# Nanobody substitutions against a YwqK family antitoxin

The target is a toxin-antitoxin system YwqK family antitoxin from Actinomycetes.

Target sequence: MAEEYFKDGTVSGVGEYLDGERHGPWTFYFKNGSVKARGSYDSGQLDGEWIWHREAGGLLQQGAFVDGLQHGRWQRWHDTGNRLDDGFFERGKKSGEWVTYDKAGVEAKRKVYR

Starting nanobody, numbered sequentially along the chain: QLQLVETGGGLVKPGGSLRLSCVVSGFEIFDYGMAWVRQAPGKELEWVSSIYGFLGKIYYEDSVKGRFTISTDNAKNTLYLQMSSLKPEDTAVYYCARLPLGPGGRIYWGQGTQVTVSS

Predicted structure:
Amino acid sequence: MAEEYFKDGTVSGVGEYLDGERHGPWTFYFKNGSVKARGSYDSGQLDGEWIWHREAGGLLQQGAFVDGLQHGRWQRWHDTGNRLDDGFFERGKKSGEWVTYDKAGVEAKRKVYR
Amino acid sequence: QLQLVETGGGLVKPGGSLRLSCVVSGFEIFDYGMAWVRQAPGKELEWVSSIYGFLGKIYYEDSVKGRFTISTDNAKNTLYLQMSSLKPEDTAVYYCARLPLGPGGRIYWGQGTQVTVSS
């Protein structure tokens, strides 16, 4: 396991390198030590499922990458913990039905992408 | 195809104003961090301002605070930089960029627009 650091010496990330590039599972941190993001790399590209957190806690967004592009189901959350939106990407472009919610959790918008 | 196209540059006298526009296609600007980045002649890239639409967060480099305003029009999928009180040191090529989603992620760049502040 290798470590990366903020300027003040606190750990900013933990994972492995392969041939000088991030590879496999990685965890990144805010300066206060809480998890900022988790996911994997394939030779320096974001790959597979990724999860981001807000500094105050709770989920920010979640989804996967294929060949460094967003792919599959993607979700985001408001700072209230309620859903912000939910839908799909196909290789970096939104596809299918996307639903957006307000901070109270009520559906505000629905759009179909082709 | 993702495209970011900047317009609005030009020649302006010190103290003047310009509004830069970046029209985006291929993705919705609300969903990503968006930035203005400039490069003065012979200088390195300087990050000027950024906006994260879905987070509601805005950042400015100290040298432009109070003079520049970043904003978006999501219906037109357009990012703006309103520049006022322009100085000769603001002379640069200004680029629109989509910020990466995570460390080591890809940045997508526009072609840039020239801003020249001169008497």

All structures and binding effects described here come from computation, not measurement.

## 1. What does Leu55→Arg do in the binder's CDR2?

Prediction: The mutant ranks far lower than the starting design, which remains the template, the best design so far. Leu55 rests against target Leu60, whereas the arginine mutant cannot be placed reliably. A positive charge may be unwelcome near target Arg54.

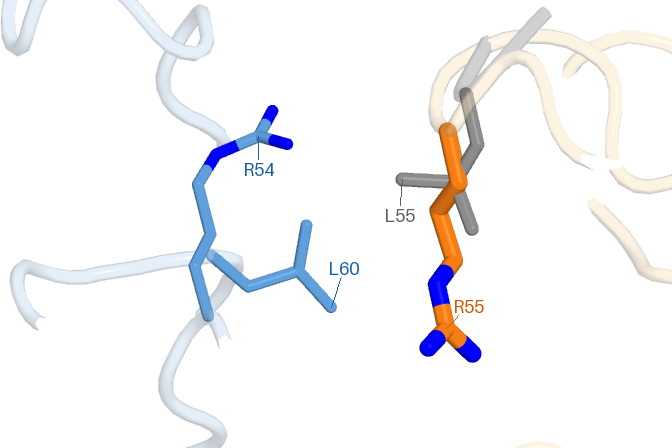
Leu55→Arg near target Arg54 and Leu60, with the old side chain gray, the new one orange and target residues blue. Throughout, dashed lines are the polar contacts of just the one model drawn; the text follows the consensus of the predictions, so the two can differ.

## 2. How does Gly26→Trp + Asp31→Tyr fare in CDR1?

Prediction: It is predicted to bind far worse, with no dependable pose. Gly26 only grazes target Lys93, but Asp31 forms salt bridges with target Arg76 and Lys94, which tyrosine cannot do. Either the lost charge or the added bulk could be responsible.

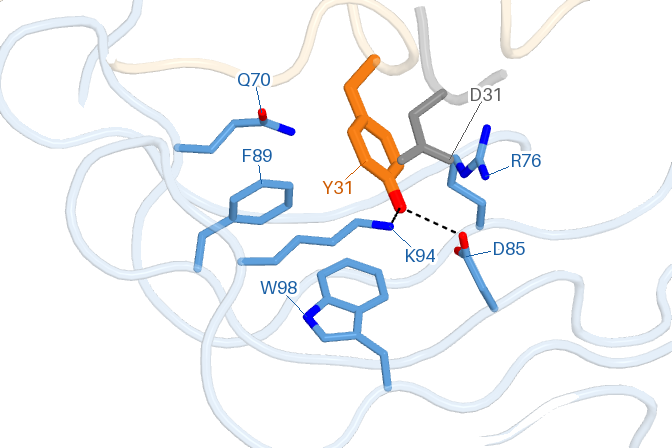
Asp31→Tyr near target Arg76, Asp85 and Lys94.

## 3. What comes of Phe54→Glu + Pro103→Asp?

Prediction: This pair ranks far lower, and its placement is uncertain. In the template, CDR2's Phe54 lies against target Leu60 and Arg76, and CDR3's Pro103 against target Phe28. Burying carboxylates on these partly nonpolar surfaces may be costly.

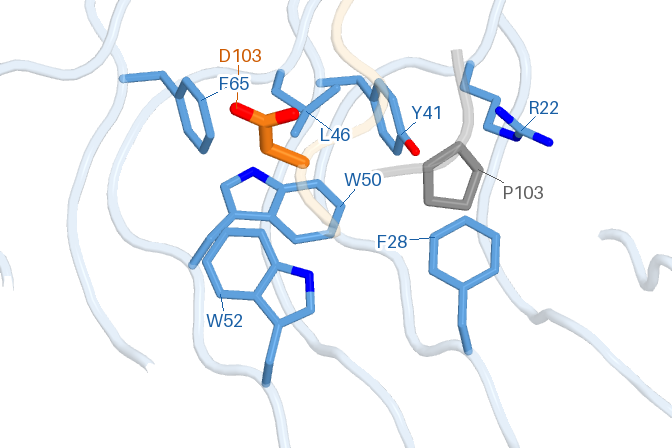
Pro103→Asp, laid onto the earlier pose, near target Arg22, Phe28 and Tyr41.

## 4. What does Leu55→Glu do?

Prediction: The mutant ranks higher and becomes the template. Glutamate keeps the contact with target Leu60, and binder Phe54 gains one with target Leu84. Given arginine's poor showing here, an acid may suit the surroundings of target Arg54, although no salt bridge to it is modelled.

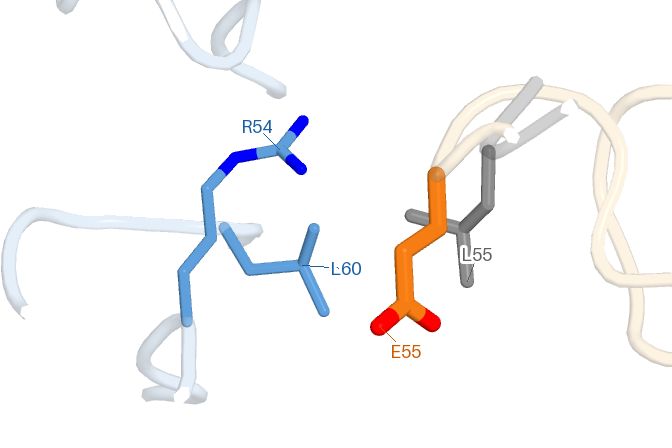
Leu55→Glu beside target Arg54 and Leu60.

## 5. How does Phe54→Ser + Gly104→Thr compare?

Prediction: Far worse binding is predicted, and no convincing pose emerges. Serine is too small to cover target Leu60, Gln61, Arg76 and Leu84 as Phe54 does. Threonine may also crowd CDR3 where Gly104 skims target Arg22 and Gly44.

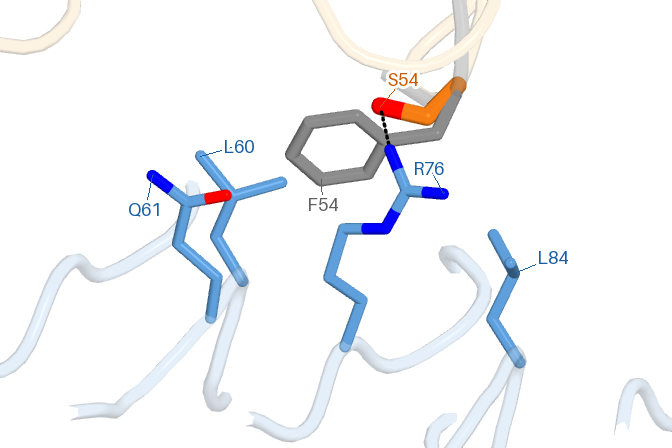
Phe54→Ser with target Leu60, Gln61, Arg76 and Leu84.

## 6. What happens with Tyr32→Lys in CDR1?

Prediction: It ranks far lower. Lysine keeps the hydrogen bond to target Gln70 but loses the ring's packing against it. Binder Asp31 and Phe54 also lose packing against target Arg76 and Leu84, respectively, suggesting that the long, charged side chain unsettles its neighbors.

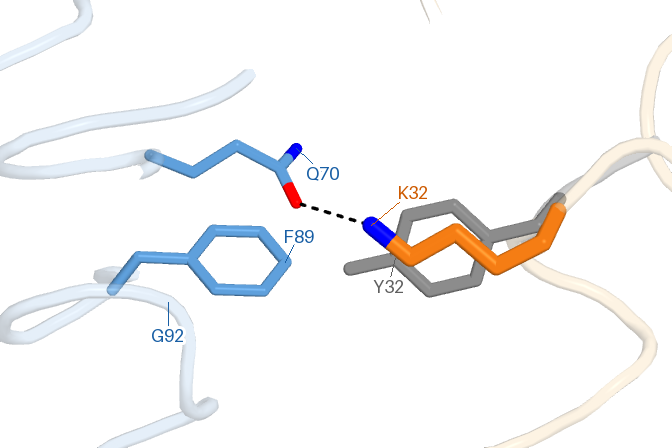
Tyr32→Lys near target Gln70, Phe89 and Gly92.

## 7. Where does Gly102→Arg + Gly105→Gln rank?

Prediction: Far lower than the template. Both CDR3 glycines touch the target only lightly. Arg102 now leans on target Leu46 and Phe65, while Gln105 finds no lasting partner. The binder shifts, gaining some contacts but losing Tyr32's hydrogen bond to target Gln70, perhaps to accommodate the bulkier loop.

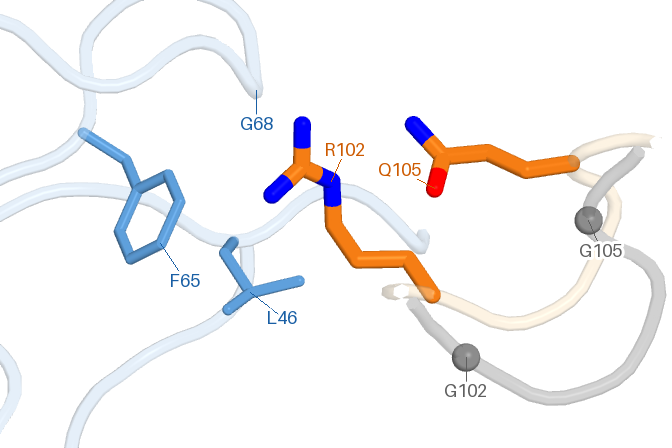
Gly102→Arg + Gly105→Gln near target Leu46, Phe65 and Gly68, with the old binder laid onto the new pose.

## 8. What does Asp31→Gln change?

Prediction: The mutant is predicted to bind far worse and has no reliable pose. Glutamine is polar but neutral, so it cannot replace the salt bridges to target Arg76 and Lys94. Those attractions apparently outweigh any repulsion from nearby target Asp85.

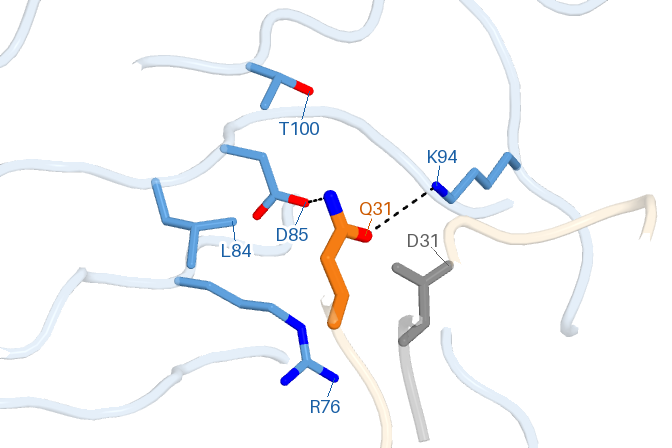
Asp31→Gln among target Arg76, Asp85 and Lys94.

## 9. How does Pro103→Tyr fare?

Prediction: It ranks lower. Tyrosine preserves the backbone hydrogen bonds to target Arg22 and Tyr41 and the contact with Phe28, and also reaches target Lys36 and Ala37. Binder Phe54 loses touch with target Leu84, but the contacts do not clearly explain the drop.

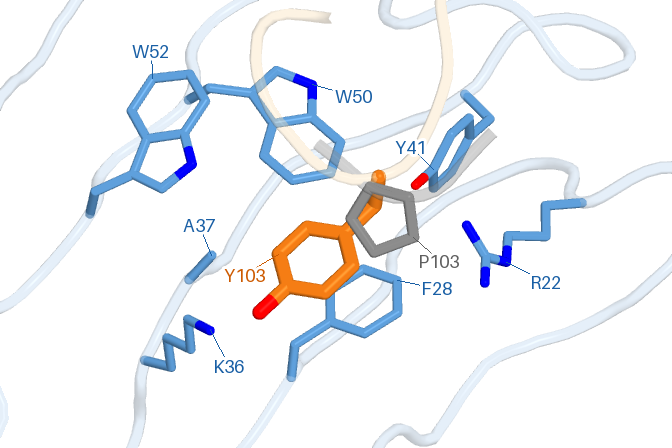
Pro103→Tyr with target Arg22, Phe28, Lys36, Ala37 and Tyr41.

## 10. What follows from Gly104→Asp?

Prediction: Binding is predicted to be far worse. Like glycine, aspartate merely brushes target Arg22, forming no salt bridge, while binder Asp31 loses packing against target Arg76. These small changes explain little, so the loop may depend on glycine's size or backbone freedom.

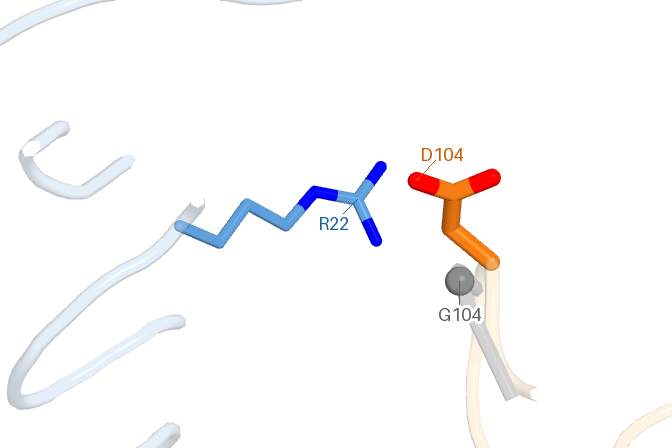
Gly104→Asp beside target Arg22.

## 11. What about Lys57→Asp + Gly105→Asp?

Prediction: The ranking is about the same, and the template stays. Neither residue at CDR2 position 57 holds a steady target contact. Asp105 grazes target Leu46, as glycine does, and also Gly68. Binder Pro103 loses its hydrogen bond to target Arg22, but both acids seem tolerated at the interface's edge.

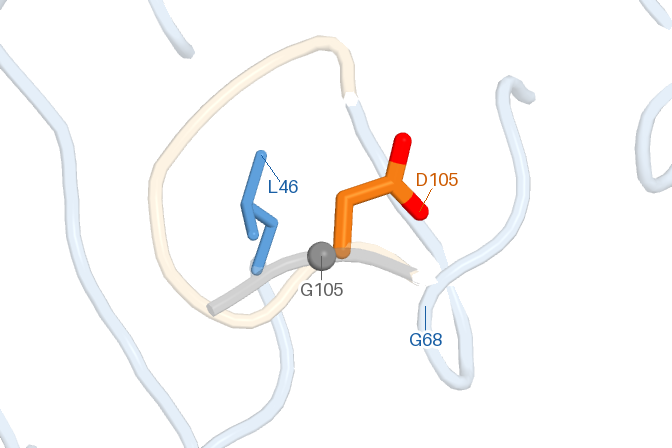
Gly105→Asp near target Leu46 and Gly68.

## 12. How does Phe54→Leu + Leu101→Gly compare?

Prediction: The pair ranks far lower. Leu54 gives up target Leu84 but still covers Leu60, Gln61 and Arg76, and adds a backbone hydrogen bond to target Arg54. In CDR3, Gly101 loses leucine's packing against target Phe65 and Gln70 and its backbone hydrogen bond to Trp52. That looks like the greater loss, though this mutant alone cannot separate the two.

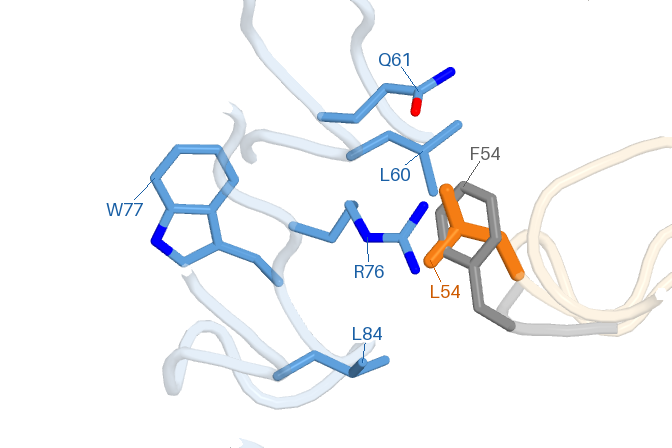
Phe54→Leu with target Leu60, Gln61, Arg76 and Leu84.

## 13. What does Tyr32→Thr do?

Prediction: Predicted binding hardly changes, and the template keeps tyrosine. Threonine loses both the hydrogen bond and the packing with target Gln70. Elsewhere, binder Leu101 loses its bond to target Trp52, while binder Glu28 gains packing against target Lys94. The ring seems dispensable, so the Lys32 penalty probably reflects lysine's charge or length.

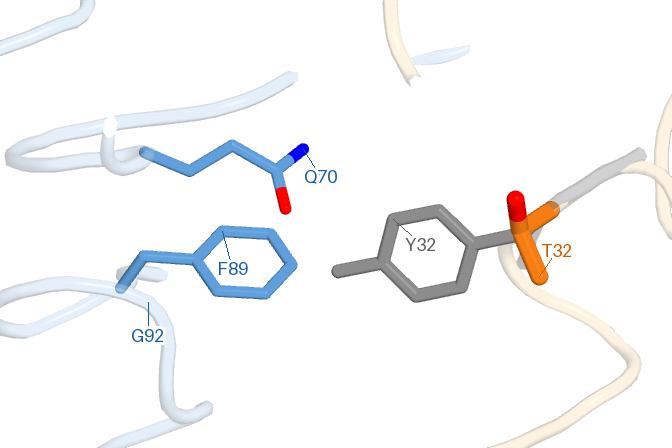
Tyr32→Thr near target Gln70, Phe89 and Gly92.

## 14. Where does Leu101→Tyr rank?

Prediction: Lower than the template. Tyrosine retains leucine's contacts, adds packing against target Trp52 and Gln61, and hydrogen-bonds to target Gln70. The contacts do not account for the decline, though the rigid, more polar side chain may fit less comfortably.

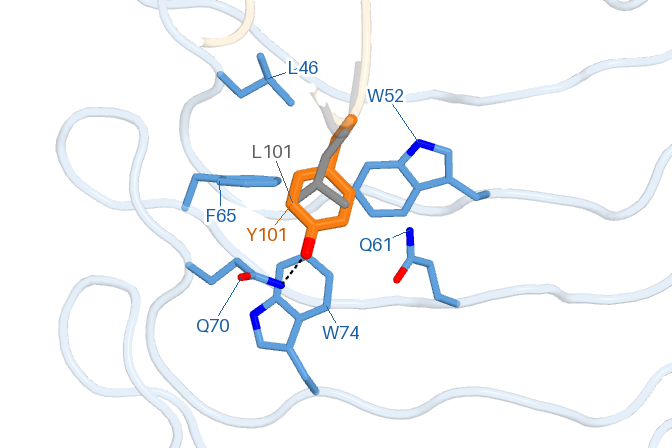
Leu101→Tyr among target Trp52, Gln61, Phe65 and Gln70.

## 15. What comes of Phe54→Leu + Pro103→Arg?

Prediction: This mutant is predicted to bind better, and both substitutions join Glu55 in the template. Leu54 again trades contact with target Leu84 for a backbone hydrogen bond to target Arg54. Arg103 keeps proline's contacts, adds a salt bridge to target Glu4 and a hydrogen bond to Ser12, and lies against target Arg22 despite their like charges.

Elsewhere, binder Glu28 and Phe30 settle against target Lys94 and Leu84, respectively, and binder Lys57 forms a salt bridge with the target's own Glu55. Either substitution could be behind the gain.

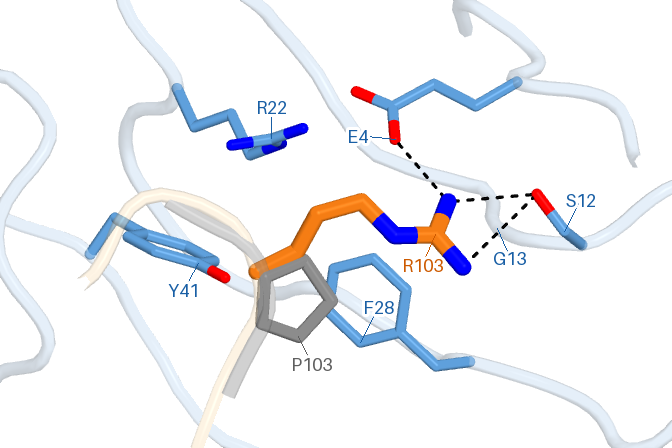
Pro103→Arg with target Glu4, Ser12, Arg22 and Phe28.

## 16. What happens with the reversal Arg103→Pro?

Prediction: It ranks about level, so Arg103 stays. Proline loses the links to target Glu4 and Ser12 but keeps the backbone hydrogen bonds to target Arg22 and Tyr41 and the contact with Phe28. This points to Leu54 as the main source of the previous gain, and to Gly101 as the liability in mutant 12.

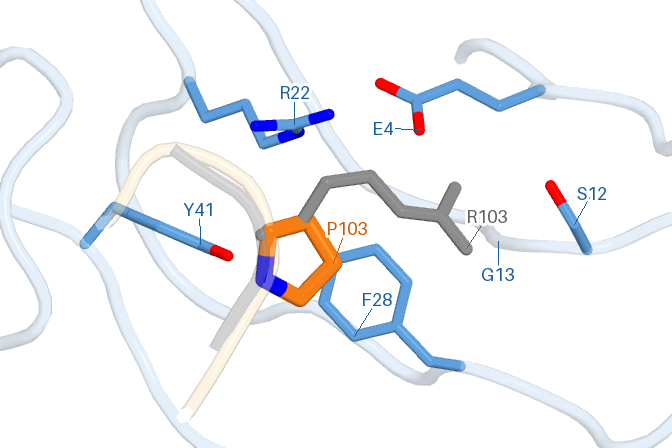
Arg103→Pro with target Glu4, Ser12, Arg22, Phe28 and Tyr41.

## 17. How does Glu28→Asp + Arg103→Asp fare?

Prediction: It ranks far lower. In CDR1, the shorter Asp28 still bonds with target Lys94 and Tyr113, but loses packing against both and the salt bridge to Lys111. Asp103 pairs with target Arg22 yet sits near the like charge of target Glu4. The pose shifts, and binder Leu101 loses its bond to target Trp52. Both shorter reach and repulsion may contribute.

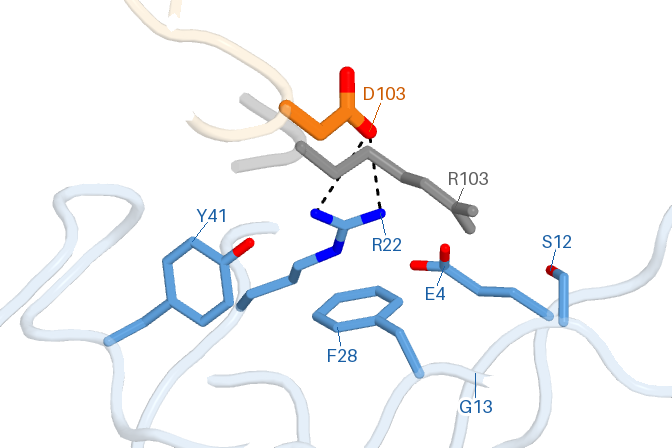
Arg103→Asp near target Glu4, Arg22 and Phe28.

## 18. What does the binder's Glu55→Trp change?

Prediction: The mutant is predicted to bind far worse. Tryptophan keeps the contact with target Leu60 and reaches target Lys36, but the salt bridge between binder Lys57 and target Glu55 disappears. With target Lys36 and Arg54 nearby, an acid plausibly suits this spot better than a bulky neutral ring.

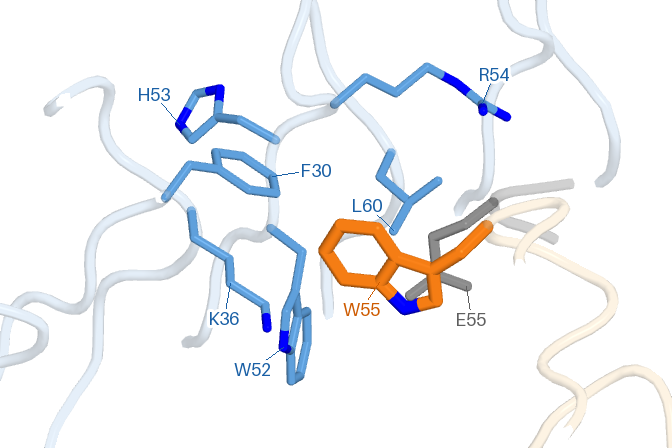
Binder Glu55→Trp near target Lys36, Arg54 and Leu60.

## 19. How does Arg103→Lys compare?

Prediction: The ranking barely moves, and the template is retained. Lysine keeps the salt bridge to target Glu4, the packing against Arg22 and Phe28, and the backbone hydrogen bond to Tyr41. The lost hydrogen bonds to target Ser12 and Arg22 appear to matter little.

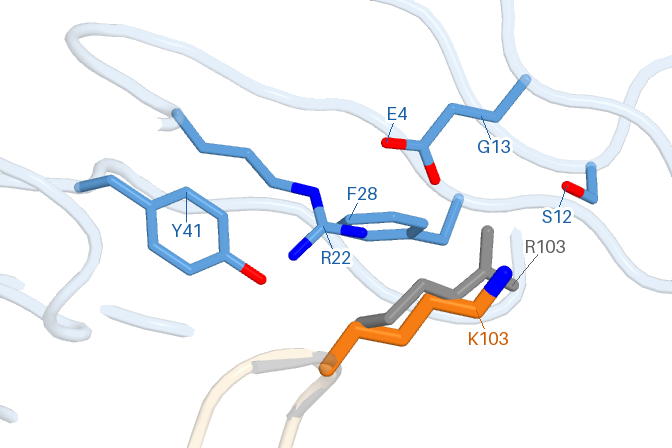
Arg103→Lys with target Glu4, Ser12, Arg22, Phe28 and Tyr41.

## What this target wants from a binder

The best design overall is mutant 15, which carries Phe54→Leu + Leu55→Glu + Pro103→Arg. It ranks far higher than the start, and its interface is modelled with confidence.

Final sequence: QLQLVETGGGLVKPGGSLRLSCVVSGFEIFDYGMAWVRQAPGKELEWVSSIYGLEGKIYYEDSVKGRFTISTDNAKNTLYLQMSSLKPEDTAVYYCARLPLGRGGRIYWGQGTQVTVSS

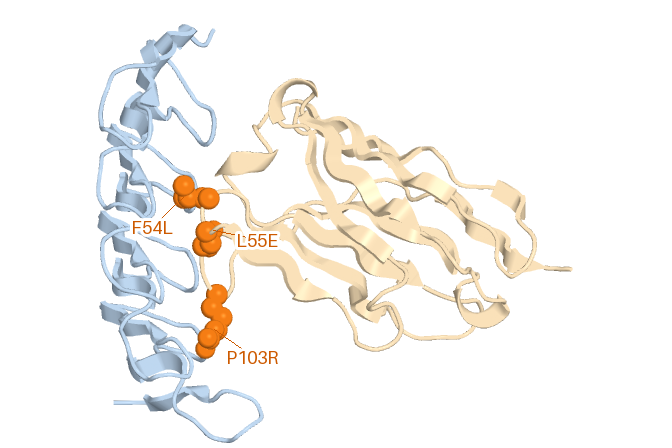
The whole final complex, with the target pale blue, the binder pale orange and the side chains that differ from the start as orange spheres.

In CDR1, the predictions favor acids facing the target's basic patch of Arg76, Lys94 and Lys111. The case is clearest for binder Asp31, since Glu28 is changed only as part of a pair. Position 32 accepts tyrosine or threonine.

In CDR2, they favor a hydrophobic side chain at 54 against target Leu60, Gln61 and Arg76, with leucine apparently ahead of phenylalanine. At binder position 55, glutamate outranks leucine, arginine and tryptophan.

In CDR3, they favor leucine at 101, against target Phe65, Gln70 and Trp74, and glycine at 104. Arginine, lysine and proline serve about equally at 103, each resting on target Phe28 with a backbone hydrogen bond to Tyr41.

The predictions argue against removing the binder's charge at 31, placing a positive charge at 32 or 55, or putting tyrosine at 101 or 103. Paired substitutions also cast doubt on polar residues at 54, glycine at 101, arginine at 102 and aspartate at 103. Extra contacts alone are a poor guide, as several larger side chains touch more of this target and still rank lower.